# An antibody Fv against antibiotic biosynthesis monooxygenase

The site on this antibiotic biosynthesis monooxygenase from Burkholderiales posed a problem of mixed chemistry. Its helices and an adjoining loop placed charged and amide side chains beside hydrophobic ones, so a binder had to cover nonpolar surface without leaving buried polar groups unpaired. All structures and outcomes here came from computational prediction, not measurement.

Target sequence: MPNASASDPAAPVFRVDKFVVPAEALPEVIAQIKRVHTILEKVPGCLRRRVLSQTGGAGEFNVINYIEWASADAIAAAVQLVQQQFEHEGFDPAAFMKQLGVRADMGFYSEV

Starting Fv: VH: QVQLQESGAELVRPGASVKLSCKASGYTFTNYRINWVKQRPGQGLEWIGNIRTSNGNTNYNQKFKDKATLTVDKSSNTAYIQLSSPTSEDSAVYYCTRAEFGSDYWGQGTTLTVSA VL: DIQLTQSPALMSASPGEKVTMTCSASSSIILIYWYQQKPRSSPKPWIYLTDNLASGVPARFSGSGSGTSYSLTISSMEAEDAATYYCQQYSGKSWTFGGGTKLELK

The predicted pose of the binder on its target:
């Protein structure tokens, strides 16, 4: 029986962030996500990066940030780099989203 | 295009308080801190402090806590540094800067000369 | 507060020589940033996040290190590389600069 707290540290992990972005904020939000992707493209174990825009369907989320990681271990290094860069800039992502009226649902997933 | 435009050179007498400005353009001013950096002639860079432009909250290098006061005016996208009781030790170039990966933005620097 | 010590304070190199300068932290840090400054100019971002070249920086530059020991390397000195290089770190809501390494063309 698999341990509920254990995951295979070598298994791929998927980060999927879903956003409700007001139309007037779309360019600025997408640009900011792409800035973070530029940091991530240099991180070993960041396999794939996508910014997706809704083209149909009844779902409320109109922007998705999608990142594939080779393993959970790769994520920890990347989070430290992104956080350090944000702190160096004084950038506050929560304030940024609040000022623009963005709602977010952020998570990590494994293939089943 | 992000720009940080600093005020012109200042010549002051010792003790005469001075206020230098840094006007930002080309980005959303309230999303980033403004940092201030001092460089004396022939010397290295010293971080003075920063200010969160959205609310005015500051962090100071302990060395400058009683010397420098950082403020912002959000309506004009301008950051300020005020130096109290200047001495010859305060003669330097003062830079405002906003960090960004790959494209750090620095003002051109304001030269302050404190002469007797 | 973390202190950054750069070594050497002054060095020279001939065109084509490999150049390495160091930045030592008084306690462990996660990342370092490097700036290049020429006389009468503002500092320029040179290397960010320890080993990433800023926009427009020639590929002969590299950064490396972890913990308390970091370095900037030029694989083959060019005349335009003569400048002062500063390391910088961010922690505890504070920026800290090293004292600088002045690199001169020999």
């Amino acid at each position: 029986m698999p341990n509920a707290s254990a995951s295979d540290p070598a298994a791929p992990v998927f980060r999927v962030d879903k956003f409700v972005v007001p139309a007037e904020a779309l360019p600025e939000v997408i640009a900011q996500i792409k800035r973070v992707h530029t940091i991530l493209e240099k991180v070993p174990g960041c396999l794939r990066r996508r910014v997706l825009s809704q083209t149909g369907g009844a779902g409320e989320f109109n922007v998705i940030n999608y990142i594939e990681w080779a393993s959970a271990d790769a994520i920890a290094a990347a989070v430290q780099l992104v956080q350090q860069q944000f702190e160096h800039e004084g950038f506050d992502p929560a304030a940024f989203m609040k000022q623009l009226g963005v709602r977010a649902d952020m998570g990590f997933y494994s293939e089943v | 295009q992000v720009q940080l435009q600093e005020s012109g050179a200042e010549l002051v007498r010792p003790g005469a308080s001075v206020k230098l400005s840094c006007k930002a353009s080309g980005y959303t001013f309230t999303n980033y801190r403004i940092n201030w950096v001092k460089q004396r002639p022939g010397q290295g860079l010293e971080w003075i402090g920063n200010i969160r432009t959205s609310n005015g909250n500051t962090n100071y290098n302990q060395k400058f806590k009683d010397k420098a006061t950082l403020t912002v005016d959000k309506s004009s996208n301008t950051a300020y540094i005020q130096l109290s009781s200047p001495t010859s030790e305060d003669s330097a170039v003062y830079y405002c800067t906003r960090a960004e990966f790959g494209s750090d933005y620095w003002g051109q620097g304001t030269t302050l000369t404190v002469s007797a | 507060d973390i202190q950054l010590t750069q070594s050497p304070a002054l060095m020279s190199a001939s065109p084509g020589e490999k150049v390495t300068m160091t930045c030592s932290a008084s306690s462990s840090i996660i990342l370092i940033y490097w700036y290049q400054q020429k006389p009468r100019s503002s500092p320029k971002p040179w290397i960010y996040l320890t080993d990433n070249l800023a926009s427009g920086v020639p590929a002969r530059f590299s950064g490396s290190g972890s913990g308390t020991s970091y370095s900037l390397t030029i694989s083959s000195m060019e005349a335009e590389d003569a400048a002062t290089y500063y390391c910088q770190q961010y922690s505890g809501k504070s920026w800290t600069f090293g004292g600088g390494t002045k690199l001169e063309l020999k």

Numbering runs sequentially along each chain and follows no antibody scheme. Binder residues carry a VH or VL prefix, and unprefixed residues belong to the target. In each round a script made substitutions in the working design, the best one up to that point.

## The target's H88 region and R35 helix

Round 1 assessed VL Y90G in CDR-L3, and the binder was predicted to perform like the starting design, which was kept. Glycine preserved the backbone hydrogen bond to Q84 but gave up the tyrosine's packing against E87 and H88. VH R33 gained a salt bridge to E87 while VH R52 lost one to D92, so gains and losses may have balanced.

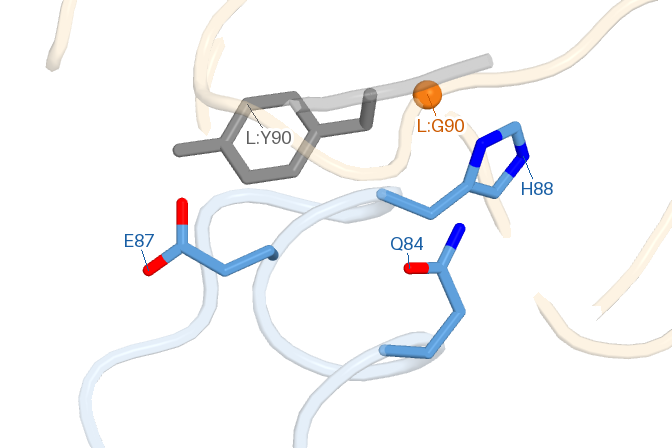
VL Y90G beside Q84, E87 and H88, with the old side chain gray, the new one orange and target residues blue. The close-ups each come from a single predicted structure, whose polar contacts are dashed; the text counts only contacts that most of the models share.

Round 2 brought VH F101Q in CDR-H3, and predicted binding improved greatly. The phenylalanine had lain against R35, T38, I39 and Q85. Glutamine still touched R35, kept the main-chain hydrogen bond to E89 and added a hydrogen bond to the backbone of R35. Elsewhere, VH N31 bonded to Q99 and VL L49 reached I39. An amide probably suited this partly polar spot because it could pair with a backbone group, as a phenyl ring could not. This became the working design.

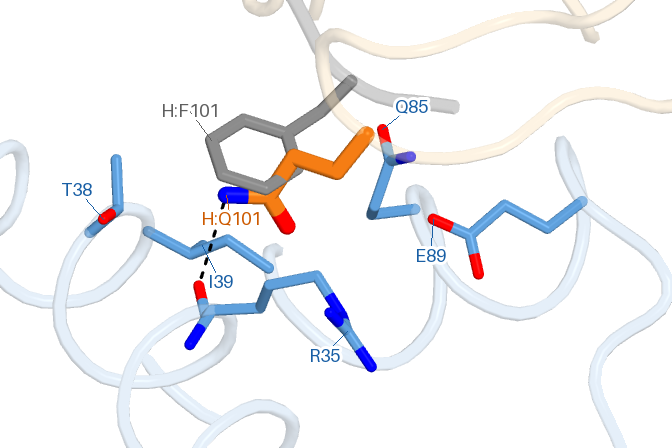
VH F101Q with target residues R35, T38, I39, Q85 and E89.

According to the round 3 prediction, VL L49I in CDR-L2 made the binder worse at holding the target. Leucine had spanned I39, K42 and Q85, whereas isoleucine met only K42, and VL N52 lost its hydrogen bond to that lysine. Branching closer to the backbone apparently spoiled the fit despite similar hydrophobicity. Leucine stayed.

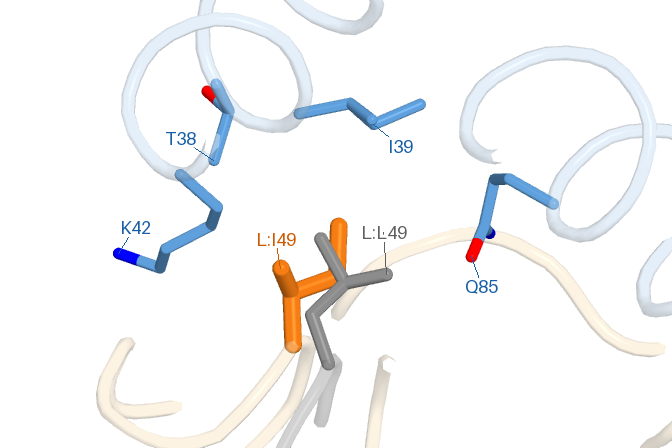
VL L49I with target residues T38, I39, K42 and Q85.

In round 4, VH Y32R in CDR-H1 together with VH A99G in CDR-H3 was computed to be strongly unfavorable for binding. The tyrosine had rested on E89 and F91, and the alanine on H88 and E89. The variant could not be placed reliably on the target, so its contacts were unknown. Lost packing or a more flexible loop could have been responsible, but neither substitution was tested alone. Both were dropped.

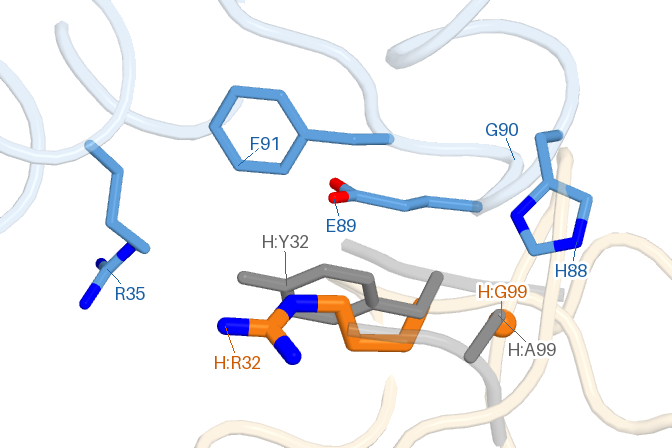
VH Y32R and VH A99G, laid onto the earlier design's pose, near R35, H88, E89, G90 and F91.

Round 5 put VL Y90F and VL W95S into CDR-L3, leaving predicted binding on par with the working design. Phenylalanine retained the backbone bond to Q84 and the contact with H88. Serine made no consistent contact where tryptophan had pressed against H88 and bonded to its backbone. New interactions from VH R33 to E87 and E89 may have compensated. Neither change was kept.

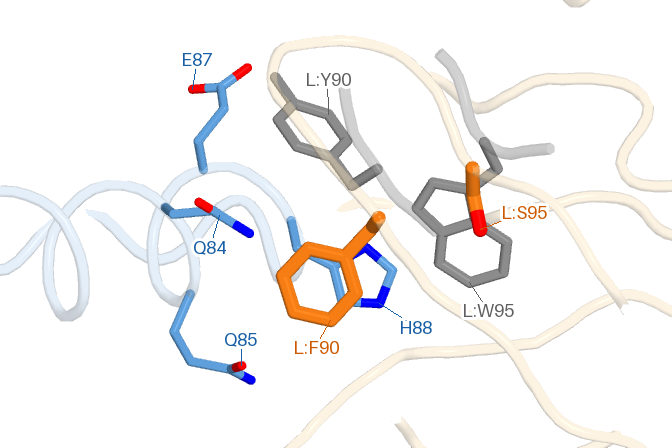
VL Y90F and VL W95S with target residues Q84, Q85, E87 and H88.

Computationally, the round 6 binder carrying VL Y90S bound favorably compared with the working design, and replaced it. Serine gave up the ring's packing on Q84 and E87, but kept the backbone bond to Q84 and both touched and hydrogen-bonded H88. VH R33 formed a salt bridge with E87 and VH R52 bonded to the backbone of G90, while VH N31 released Q99. The new hydrogen bonds may have helped in this setting, although the contacts did not single out a cause.

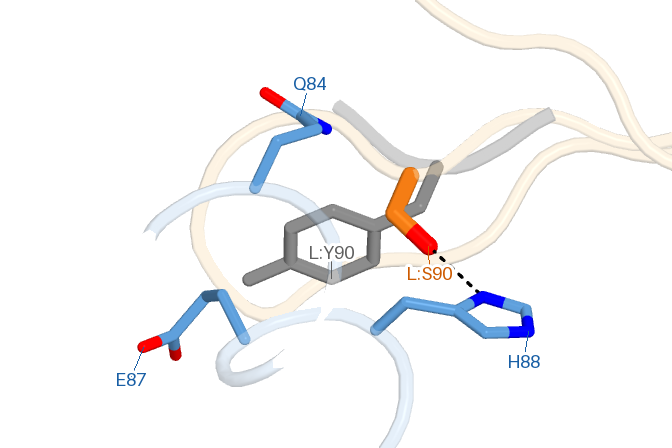
VL Y90S with target residues Q84, E87 and H88.

## The surface around target L81 and K42

Round 7 assessed VL L31H in CDR-L1, and the binder was predicted to underperform the working design by a wide margin. Histidine touched L81 and Q84 as leucine had, so its own contacts did not explain the drop. Nearby, VL I30 lost L81, and VL L49 left K42 for L81 and Q84, suggesting that the polar ring disturbed its neighbors. Leucine was retained.

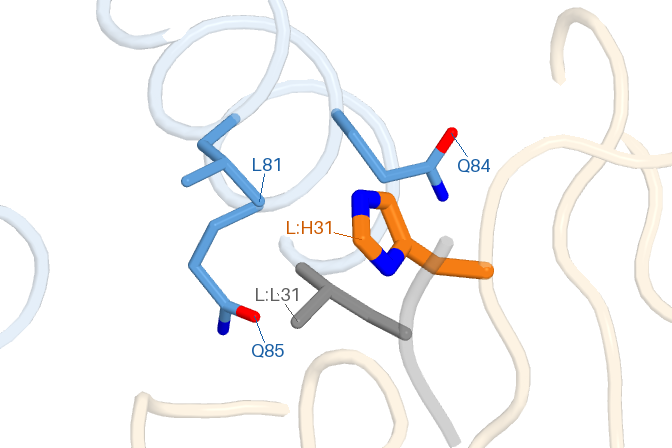
VL L31H with target residues L81, Q84 and Q85.

With VL L49E in round 8, modelled binding deteriorated sharply. The backbone hydrogen bond to K42 survived, but the packing against I39, K42 and Q85 disappeared, and glutamate formed no salt bridge with the lysine. The position seemed to need nonpolar bulk even beside a positive charge. The substitution was discarded.

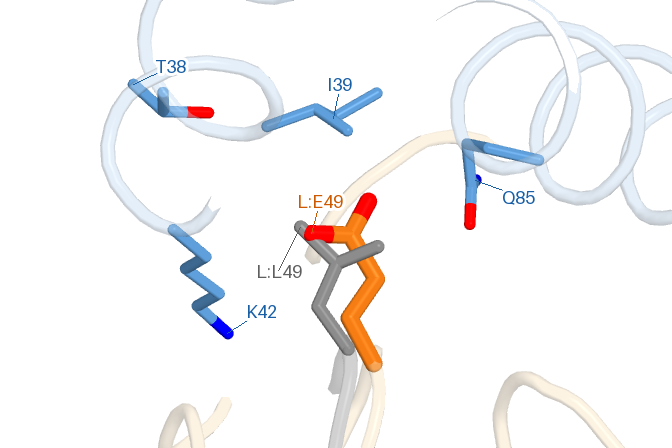
VL L49E with target residues T38, I39, K42 and Q85.

## The target's charged residues and Q84 flank

According to the round 9 prediction, VH R33Y in CDR-H1 with VH E100Q in CDR-H3 made the binder better at holding the target. Tyrosine exchanged the arginine's salt bridge to E87 for a hydrogen bond, lay along E87, E89 and G90, and paired backbone to backbone with E89. Glutamine rested against R35 where glutamate had made a salt bridge. VL K93 also reached E87, and VL W95 bonded to H88. Closer packing may have outweighed the ion pairs, which often contribute little when exposed to water. Both substitutions were carried forward, their separate effects unknown.

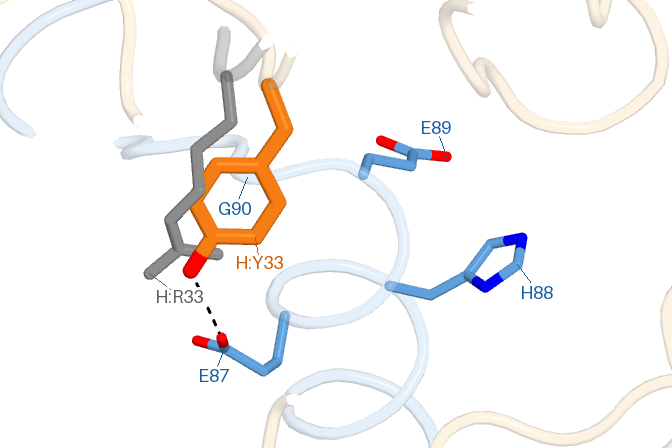
VH R33Y with target residues E87, H88, E89 and G90.

In round 10, VL S91L in CDR-L3 was predicted to be neutral for binding. Leucine settled against Q84, which serine had only grazed. VL S90 gained a hydrogen bond to Q84, while VL W95 lost its bond to H88. The added bulk brought no evident benefit and was not adopted.

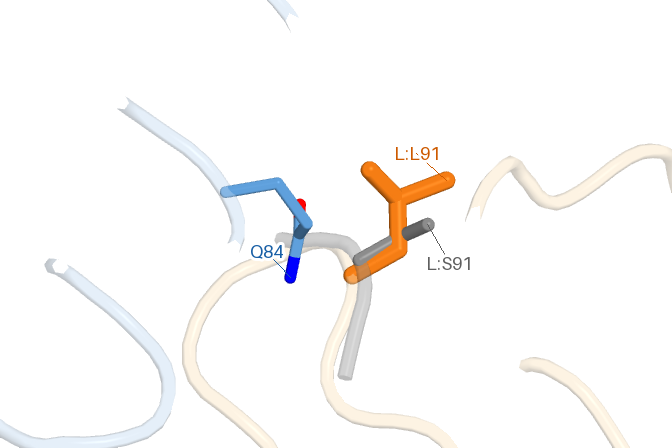
VL S91L beside target residue Q84.

Round 11 placed VL S91A in the binder, which was expected to be on par with the working design. Alanine, like serine, only brushed Q84, and the same exchange of hydrogen bonds occurred as with leucine. This position appeared peripheral and tolerant of size, and serine stayed.

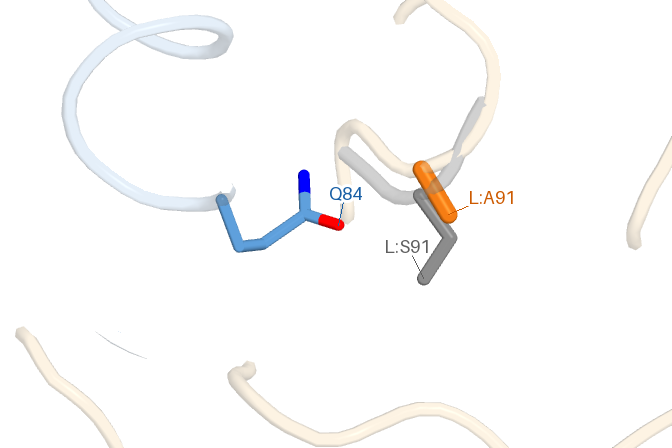
VL S91A beside target residue Q84.

Computationally, the round 12 binder carrying VL L49G bound far less favorably than the working design and was set aside. Glycine left only a glancing contact with K42 where leucine had covered I39, K42 and Q85. The Fv shifted on the target, gaining a salt bridge from VH R52 to D92 but losing VH contacts with H88 and the backbones of E89 and G90. The leucine therefore seemed to help position the whole binder.

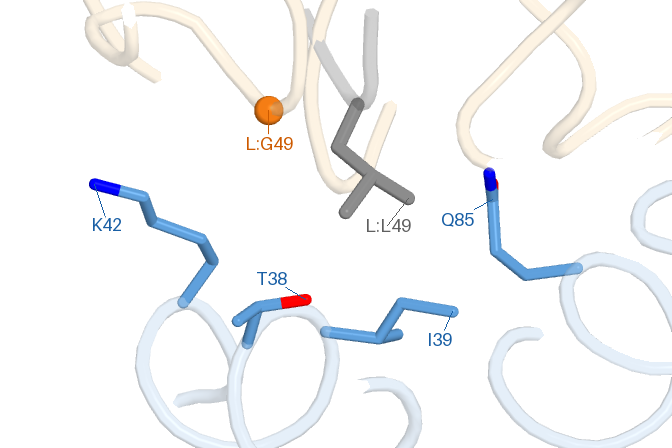
VL L49G with target residues T38, I39, K42 and Q85.

Round 13 assessed VL I30Q in CDR-L1, and the binder was predicted to perform like the working design. Isoleucine had touched Q80, L81 and Q84, while glutamine held only L81. Either the lost contacts mattered little or a new salt bridge from VH R52 to E87 offset them. Isoleucine was kept.

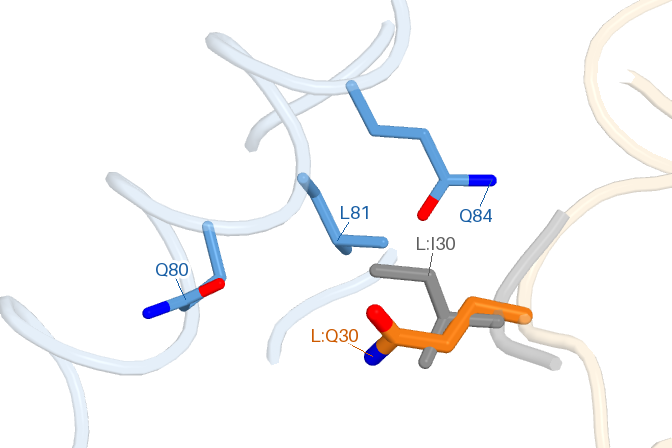
VL I30Q with target residues Q80, L81 and Q84.

## The target's helix end, E87 to G90

With VL S90G in round 14, predicted binding persisted essentially unchanged. Glycine made a backbone bond to Q84 but lacked serine's hydrogen bond and packing with H88, and VH Y33 lost hold of E87. The serine hydroxyl thus appeared dispensable in this background, though the working design retained it.

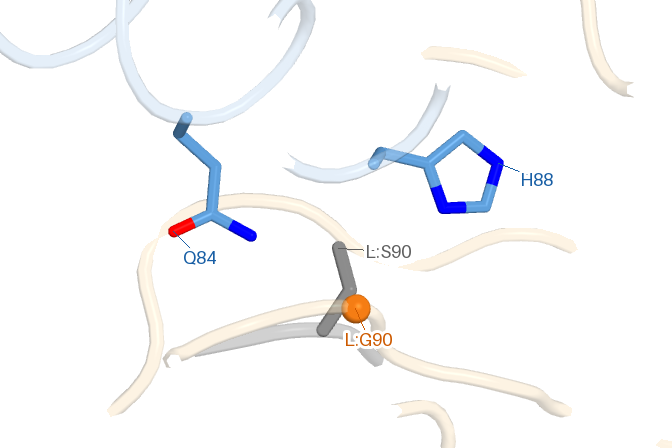
VL S90G with target residues Q84 and H88.

According to the round 15 prediction, VH Y33D with VL D51W in CDR-L2 made the binder worse at holding the target. The new aspartate kept the contacts with E89 and G90 but lost E87. Tryptophan traded a salt bridge with K42 for packing on L81, while VL I30 lost L81 and Q84. Repulsion near the target's glutamates and the missing salt bridge were both plausible causes, and the pair was rejected without separating them.

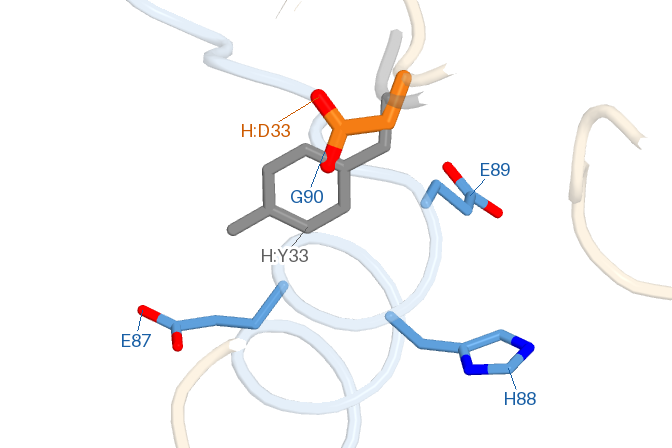
VH Y33D with target residues E87, H88, E89 and G90.

In round 16, VH Y33H was computed to be neutral for binding. Histidine also lost E87 while keeping the backbone pairing with E89 and the packing on E89 and G90, and VL W95 lost its bond to H88. Direct contact with E87 therefore seemed optional here. Tyrosine stayed.

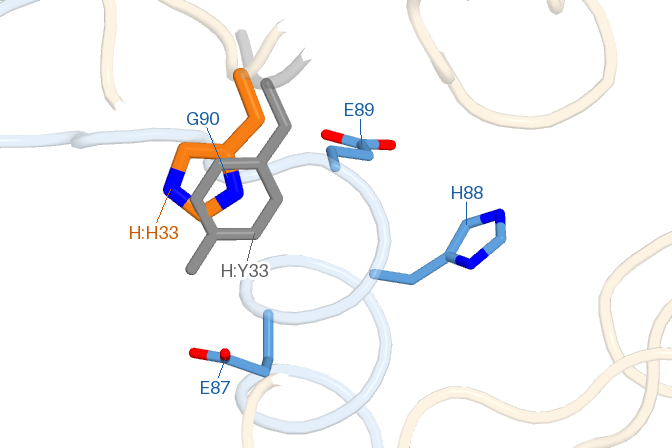
VH Y33H with target residues E87, H88, E89 and G90.

## The whole interface

The best design was the one from round 9, carrying VH R33Y, VH E100Q, VH F101Q and VL Y90S. It was predicted to bind far better than the starting Fv, with a confidently modelled interface.

Final Fv: VH: QVQLQESGAELVRPGASVKLSCKASGYTFTNYYINWVKQRPGQGLEWIGNIRTSNGNTNYNQKFKDKATLTVDKSSNTAYIQLSSPTSEDSAVYYCTRAQQGSDYWGQGTTLTVSA VL: DIQLTQSPALMSASPGEKVTMTCSASSSIILIYWYQQKPRSSPKPWIYLTDNLASGVPARFSGSGSGTSYSLTISSMEAEDAATYYCQQSSGKSWTFGGGTKLELK

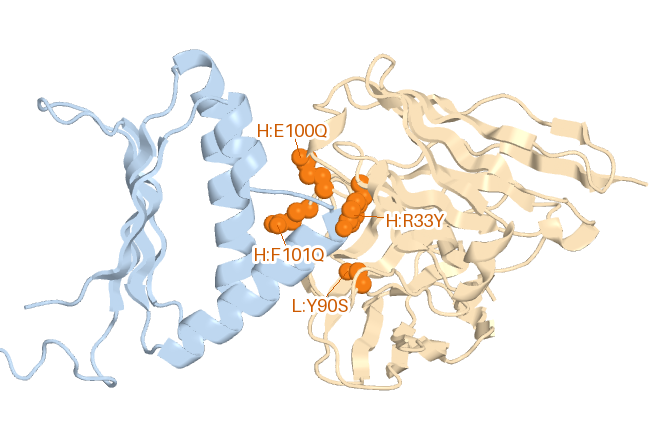
The final complex, with the target pale blue, the binder pale orange and side chains that differ from the start as orange spheres.

On the target's helices, the predictions favored leucine at VL 49 against I39, K42 and Q85, leucine at VL 31 against L81, and glutamine at VH 101 bonding to the backbone of R35. Around H88 and the following loop, they favored a small residue at VL 90 and a ring, tyrosine or histidine, at VH 33, the latter in combination with glutamine at VH 100. VL 30 and VL 91 tolerated the changes tried.

The predictions argued against reshaping, charging or removing the VL 49 side chain, and against histidine at VL 31. On the evidence of paired substitutions only, they also favored keeping VH Y32 with VH A99, and avoiding an acid at VH 33 combined with a bulky replacement for VL D51. Overall, they favored well-fitted packing and hydrogen bonds to the target's backbone, while extra salt bridges were no reliable sign of improvement.